# A nanobody against 4-carboxymuconolactone decarboxylase

The binder covers a mostly helical surface near the N-terminus of 4-carboxymuconolactone decarboxylase, where charged and polar side chains surround a few hydrophobic ones. All structures and binding outcomes here come from computation, not measurement.

Target sequence: MTEDERYAAGLEVRRAVLGDKHVNRSLDNRTALTDEFQNLITRYAWGEIWTRPGLPRHTRSLLTIAMMVSLNRSEELALHLRAAKNNGVTRDEIKEVLMQTAIYAGVPAANSAFHLAQKVFDEMDADTGA

Starting nanobody: DVQLVESGGGVVQPGGSLRLSCVASGYTGRIVLLGWYRQAPGKEREKVAHIEITGYTDYADSAKGRFTISRDESKNTVYLQMNSLRPEDTAAYYCRALVLDGPSLYWGQGTLVTVSS

Predicted starting complex, target first:
């Protein structure tokens, strides 16, 4: 797989995981400062890791949510909570992940994650119901 | 050095059509995205459309249904077919490229489109 093929595969999987709107904004908002970093992300986060056959996208999404909780990355957590349905992750499964993080990442981190998840789900329900 | 050269701008009556072209040259890496932005007097530059190496296209709401972006067989030239032009489409139109070779973001110099009776 060439670097160009890795980029193209990365862009495709990034759209599948995070959605077209997110990827279009990322491509539209590139600047001289962020440009090469976004290429690195597209090639290696998405083209190299998320394409690996060893775990399905569903499992990778759950792992990513758990890591964003544990690292206290609220913006990235909100992104991946919103994206989870694209990977076949249910809200019941998200609840189970957040319960798990209460034990291994701490109750305060999990509590914050539950509040954020409720906010994201409410926003998503309002978008589809309005 | 990567260069993007736009052509096809001009003056056209409302309801008319124009086809813009942008030719990329001087690149060593792969062109993975070509697109069009525009800037009307006194306004911020805004996206019009882009096409990716995969064939994926994305259009601004203002362009949907009237404008079509396409790429030639060599993939170094992008076109914007603009139909049903309106006075509010009057702007400088800029080609934008992502070319994977170090810094990847490039802009053309622009071509002027004027829609007036």
């Amino acid at each position: 797989m060439t670097e160009d093929e890795r980029y193209a595969a990365g862009l495709e999987v990034r759209r599948a995981v995070l959605g077209d709107k997110h990827v279009n904004r990322s491509l539209d908002n590139r600047t001289a400062l962020t440009d090469e970093f976004q290429n690195l992300i597209t090639r290696y986060a998405w083209g190299e890791i998320w394409t690996r056959p060893g775990l399905p996208r569903h499992t990778r999404s759950l792992l990513t949510i758990a890591m964003m909780v544990s690292l206290n990355r609220s913006e990235e957590l909100a992104l991946h909570l919103r994206a989870a349905k694209n990977n076949g992750v249910t809200r019941d499964e998200i609840k189970e992940v957040l319960m798990q993080t209460a034990i291994y990442a701490g109750v305060p981190a999990a509590n914050s994650a539950f509040h954020l998840a409720q906010k994201v789900f409410d926003e998503m329900d309002a978008d589809t119901g309005a | 050095d990567v260069q993007l050269v736009e052509s096809g701008g001009g003056v056209v009556q409302p309801g008319g059509s124009l086809r813009l072209s942008c030719v990329a040259s001087g690149y060593t890496g792969r062109i993975v995205l070509l697109g069009w932005y525009r800037q009307a007097p006194g306004k911020e530059r805004e996206k019009v459309a882009h096409i990716e190496i995969t064939g994926y296209t994305d259009y601004a709401d203002s362009a949907k249904g009237r404008f079509t972006i396409s790429r030639d067989e060599s993939k170094n030239t992008v076109y914007l077919q603009m139909n049903s032009l309106r006075p509010e489409d009057t702007a400088a139109y800029y080609c934008r490229a992502l070319v994977l070779d170090g810094p990847s973001l490039y802009w053309g110099q622009g071509t002027l489109v004027t829609v007036s009776s």

Numbering is sequential along each chain, with no antibody scheme. Each mutant of the binder is compared with the baseline, the best design so far.

## CDR3 and its neighbors

What happens when leucine 100 goes to tyrosine and proline 103 to asparagine?

Prediction: Predicted affinity falls sharply. In the baseline's CDR3, Leu100 rests against target Tyr7 and Pro103 against target Glu36. The mutant has no reliable placement, so added bulk and a looser loop are only possible causes.

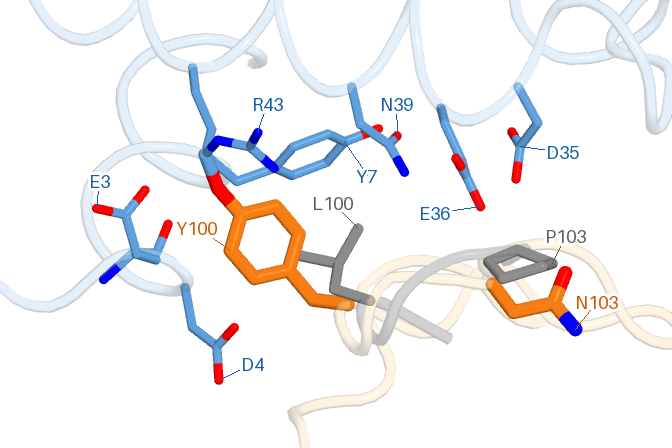
Leucine 100 to tyrosine and proline 103 to asparagine near target Tyr7 and Glu36, with old side chains gray, new ones orange and target residues blue. Dashes in these pictures mark polar contacts in a single prediction; the discussion ignores those that don't recur across predictions.

How does leucine 98 to phenylalanine fare with serine 104 to threonine?

Prediction: Predicted affinity decreases. Binder Leu98 lies against target Arg30, while binder Ser104 hydrogen-bonds to target Asp35 and Asn39. Both replacements are larger and may crowd CDR3, though the mutant's position is uncertain.

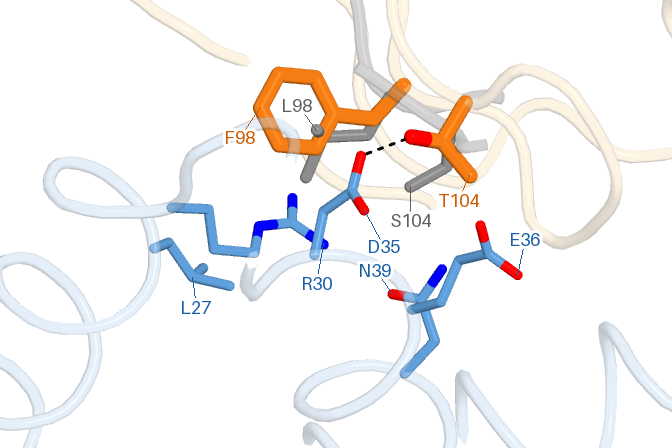
Leucine 98 to phenylalanine and serine 104 to threonine, with target Arg30, Asp35 and Asn39.

What follows from aspartate 58 to leucine and glycine 102 to arginine?

Prediction: Predicted affinity drops steeply, and no clear binding mode emerges. Asp58 in CDR2 sits near the like-charged target Asp28 but hydrogen-bonds to target Asn24, which a leucine side chain cannot do. Binder Gly102 only grazes the target, and its replacement may restrict the loop.

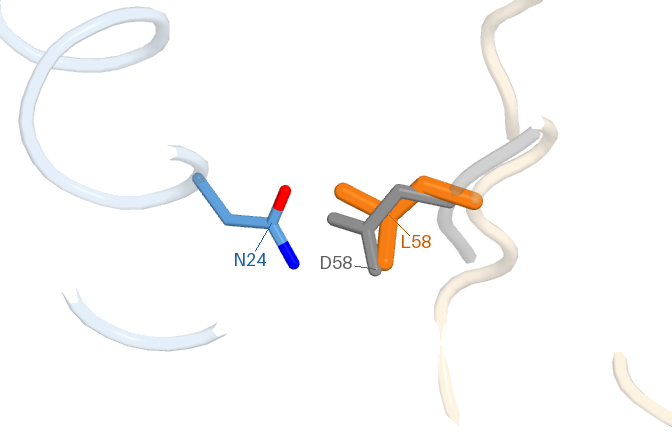
Aspartate 58 to leucine beside target Asn24.

## Across the loops

What does glutamate 52 to tyrosine do alongside isoleucine 53 to alanine?

Prediction: There is a large decrease in predicted affinity. Glu52 in CDR2 forms a salt bridge with target Arg15, whereas binder Ile53 has no lasting target contact. Losing the charge pair is a plausible cause, but the mutant cannot be placed well enough to tell.

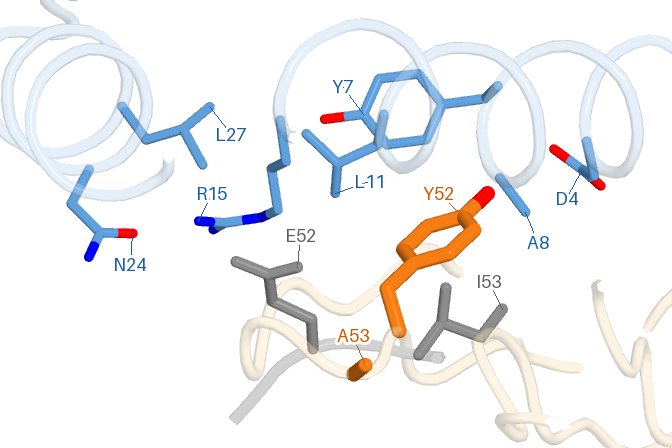
Glutamate 52 to tyrosine and isoleucine 53 to alanine, with target Leu11 and Arg15.

What comes of arginine 30 to methionine, leucine 33 to glycine and leucine 100 to valine?

Prediction: Predicted affinity falls a long way, with no dependable structure. In CDR1, Arg30 pairs with target Asp4 and Leu33 leans on target Leu27. Shrinking both leucines probably weakens hydrophobic packing at target Leu27 and Tyr7, while methionine offers Asp4 no polar partner.

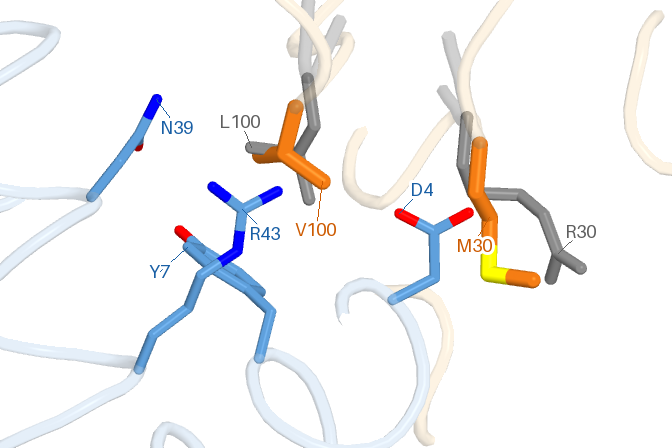
Arginine 30 to methionine and leucine 100 to valine near target Asp4 and Tyr7.

How about leucine 33 to phenylalanine with leucine 105 to arginine?

Prediction: Predicted affinity falls, and the mutant's orientation is unresolved. Phenylalanine keeps position 33 hydrophobic, as suits target Leu27. Binder Leu105 nestles against target Thr31 and Asp35, its backbone hydrogen-bonding to the latter. Arginine there might clash in charge with nearby target Arg30, but either mutation could be responsible.

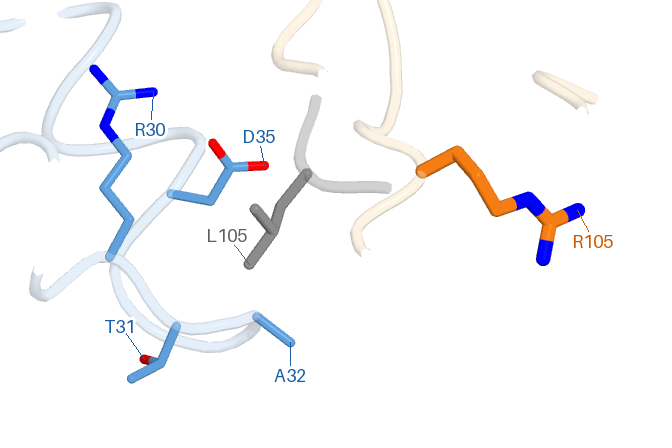
Leucine 105 to arginine, laid onto the baseline's pose, with target Arg30, Thr31 and Asp35.

What is the effect of isoleucine 53 to leucine and leucine 100 to alanine?

Prediction: A decrease in predicted affinity follows. The first mutation is conservative and lies outside the steady contacts. The second removes most of the side chain meeting target Tyr7, making it the likelier cause, although no trustworthy complex confirms this.

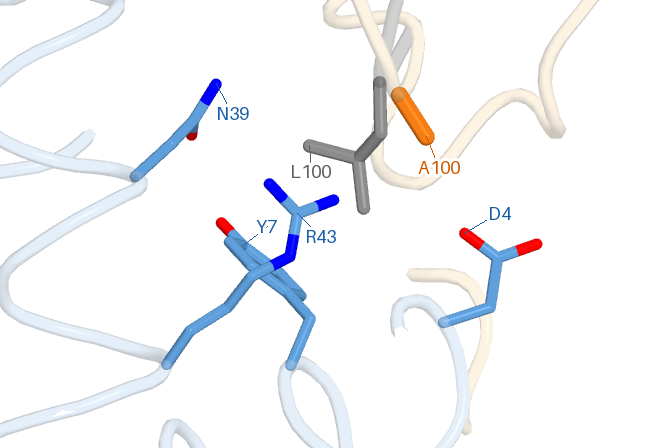
Isoleucine 53's partner mutation, leucine 100 to alanine, beside target Tyr7.

## The Arg15 and Asp35 patches

What results from valine 32 to glycine, histidine 50 to glutamine and tyrosine 56 to glutamine?

Prediction: Predicted affinity decreases greatly, leaving no settled arrangement. Val32 in CDR1 contacts target Tyr7, while binder His50 just brushes the surface. Tyr56 in CDR2 lies against target Arg15 and Asp20 and hydrogen-bonds to target Arg15 and Asn24. Glutamine can hydrogen-bond but lacks the ring, so lost packing at positions 32 and 56 may contribute.

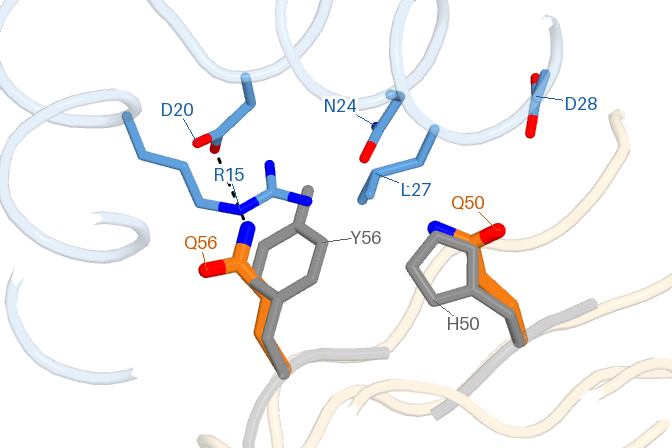
Histidine 50 and tyrosine 56 to glutamine, with target Arg15, Asp20 and Asn24.

Where do glutamate 52 to aspartate and tyrosine 56 to arginine lead?

Prediction: Predicted affinity falls heavily. Both original residues engage target Arg15. Aspartate keeps the charge but has less reach, and arginine brings a like charge close. These are inferences, since the mutant finds no convincing fit.

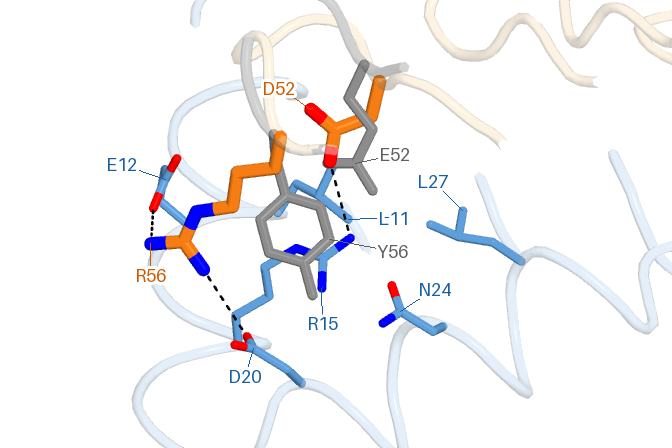
Glutamate 52 to aspartate and tyrosine 56 to arginine around target Arg15.

What about serine 104 to arginine and leucine 105 to histidine?

Prediction: The fall in predicted affinity is large, and the docking is unclear. Both original residues hydrogen-bond to target Asp35 through their backbones. A long arginine and a polar ring may prevent that close approach, despite arginine's complementary charge.

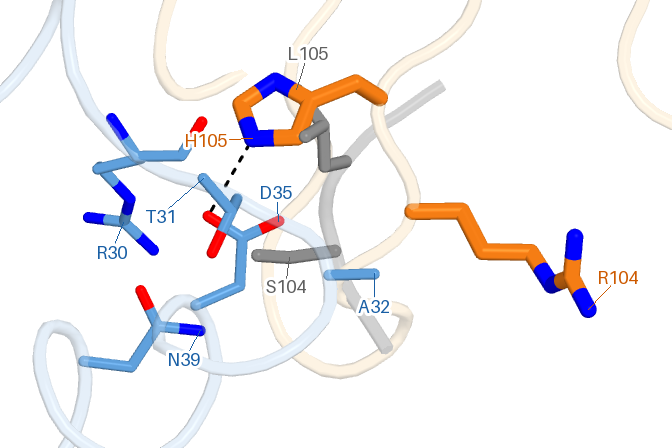
Serine 104 to arginine and leucine 105 to histidine near target Thr31 and Asp35.

## Around Leu27 and Asn24

What happens with leucine 33 to tyrosine and threonine 54 to serine?

Prediction: Predicted affinity rises sharply, and both mutations enter the baseline. Binder Tyr33 keeps the contact with target Leu27 and adds a hydrogen bond to target Asp28, a bond the earlier phenylalanine could not supply. Framework Tyr37 also gains a hydrogen bond to Asp28, and binder Arg96 now rests against it, although binder Asp101 comes near the like-charged target Asp4.

Position 54 makes no stable target contact before or after. Tyr33 is therefore the likelier contributor, though it is not tested alone.

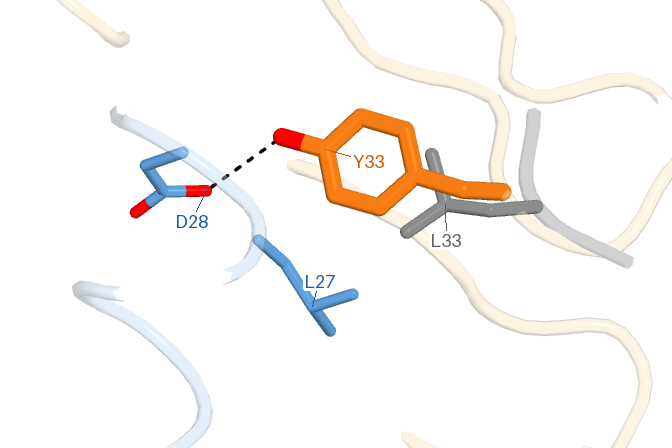
Leucine 33 to tyrosine beside target Leu27 and Asp28.

How do tyrosine 56 to histidine and aspartate 58 to tyrosine compare with this baseline?

Prediction: Predicted affinity drops far, without a well-defined complex. Both original residues touch and hydrogen-bond to target Asn24. Histidine may fall short of tyrosine's reach, while a ring at position 58 may crowd the site.

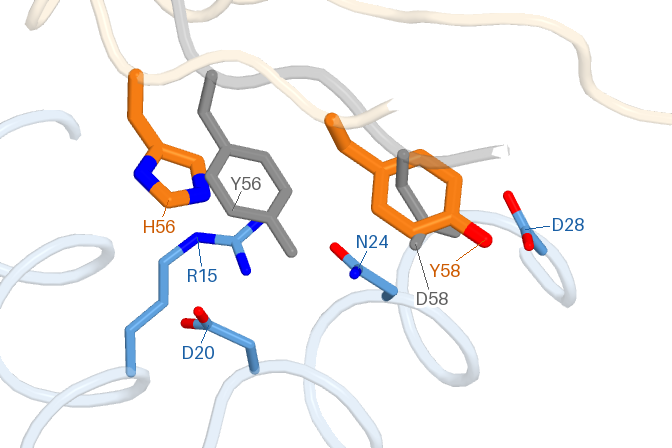
Tyrosine 56 to histidine and aspartate 58 to tyrosine, with target Arg15 and Asn24.

What do tyrosine 33 to valine and aspartate 101 to asparagine do together?

Prediction: Predicted affinity decreases. Binder Val33 scarcely reaches target Leu27 and loses the bond to target Asp28. Asn101 in CDR3 escapes the like charge of target Asp4 but gives up the baseline's salt bridge to target Arg43. New contacts elsewhere, including binder Glu52 against target Leu11, apparently do not compensate.

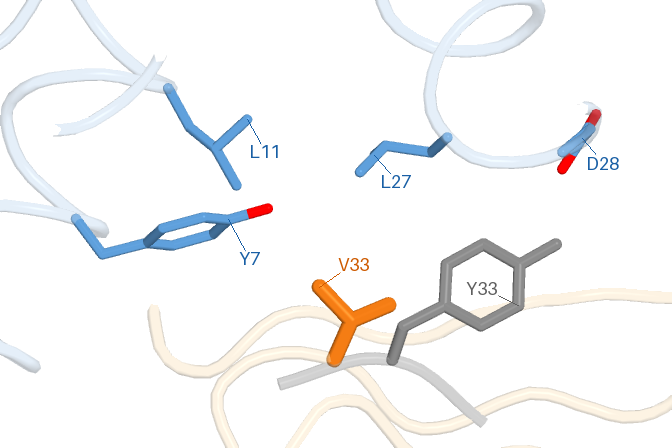
Tyrosine 33 to valine near target Leu27 and Asp28.

## Around Tyr7 and Asp35

What follows from valine 32 to tyrosine, aspartate 101 to glutamine and glycine 102 to arginine?

Prediction: Predicted affinity falls. Binder Tyr32 still meets target Tyr7 and adds hydrogen bonds to target Arg30, Asp35 and Asn39, while binder Arg102 forms a salt bridge with target Glu36. However, binder Gln101 loses the bridge to target Arg43. Binder Tyr37 also loses its bond to target Asp28, and binder Ser104 its bonds to Asp35 and Asn39. The new contacts may come at the expense of better ones.

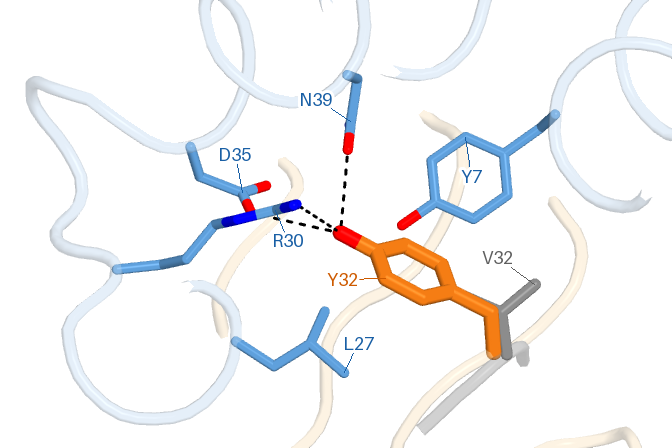
Valine 32 to tyrosine among target Tyr7, Arg30, Asp35 and Asn39.

What comes of arginine 30 to serine, leucine 98 to isoleucine and serine 104 to glycine?

Prediction: Predicted affinity increases, and all three mutations are kept. Binder Ser30 hydrogen-bonds to target Asp4 where arginine rested against it. Binder Ile98 reaches target Leu27 as well as target Arg30. Binder Gly104 gives up the bond to target Asn39 but retains the backbone bond to target Asp35, and binder Leu105 gains contact with target Arg30. Closer CDR3 packing may help, but no mutation can be credited alone.

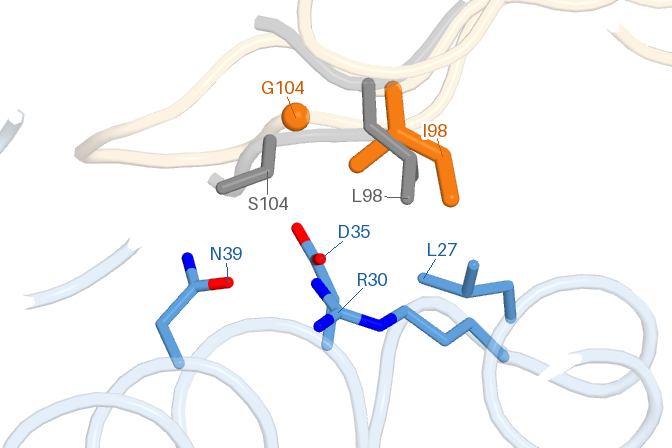
Leucine 98 to isoleucine and serine 104 to glycine, with target Leu27, Arg30 and Asp35.

## What the target wants

This last mutant is the best overall. It carries Ser30, Tyr33, Ser54, Ile98 and Gly104, and its predicted affinity is far above that of the start.

Final nanobody: DVQLVESGGGVVQPGGSLRLSCVASGYTGSIVYLGWYRQAPGKEREKVAHIEISGYTDYADSAKGRFTISRDESKNTVYLQMNSLRPEDTAAYYCRAIVLDGPGLYWGQGTLVTVSS

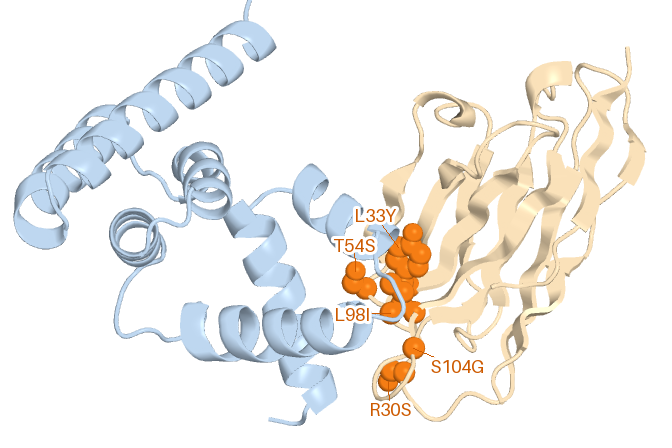
The final complex, with the target pale blue, the binder pale orange and side chains that differ from the start as orange spheres.

Because the mutations come in groups, preferences at single positions remain inferences. Around target Leu27 and Asp28, the predictions favor a ring with a hydroxyl at binder position 33, supported by binder Tyr37, Lys47 and Arg96. Target Arg15 and Asn24 are best served by binder Glu52, Tyr56 and Asp58. Aliphatic side chains suit the packing sites: binder Val32 and Leu100 at target Tyr7, and binder Ile98 and Leu105 at target Arg30.

The predictions also favor a hydrogen-bond donor at binder position 30 for target Asp4, an acid at 101 for target Arg43, and a small residue at 104 whose backbone meets target Asp35. They weigh against resizing binder Leu100, disturbing the CDR2 contacts, removing the charge at 101, or putting arginine at 102, 104 or 105.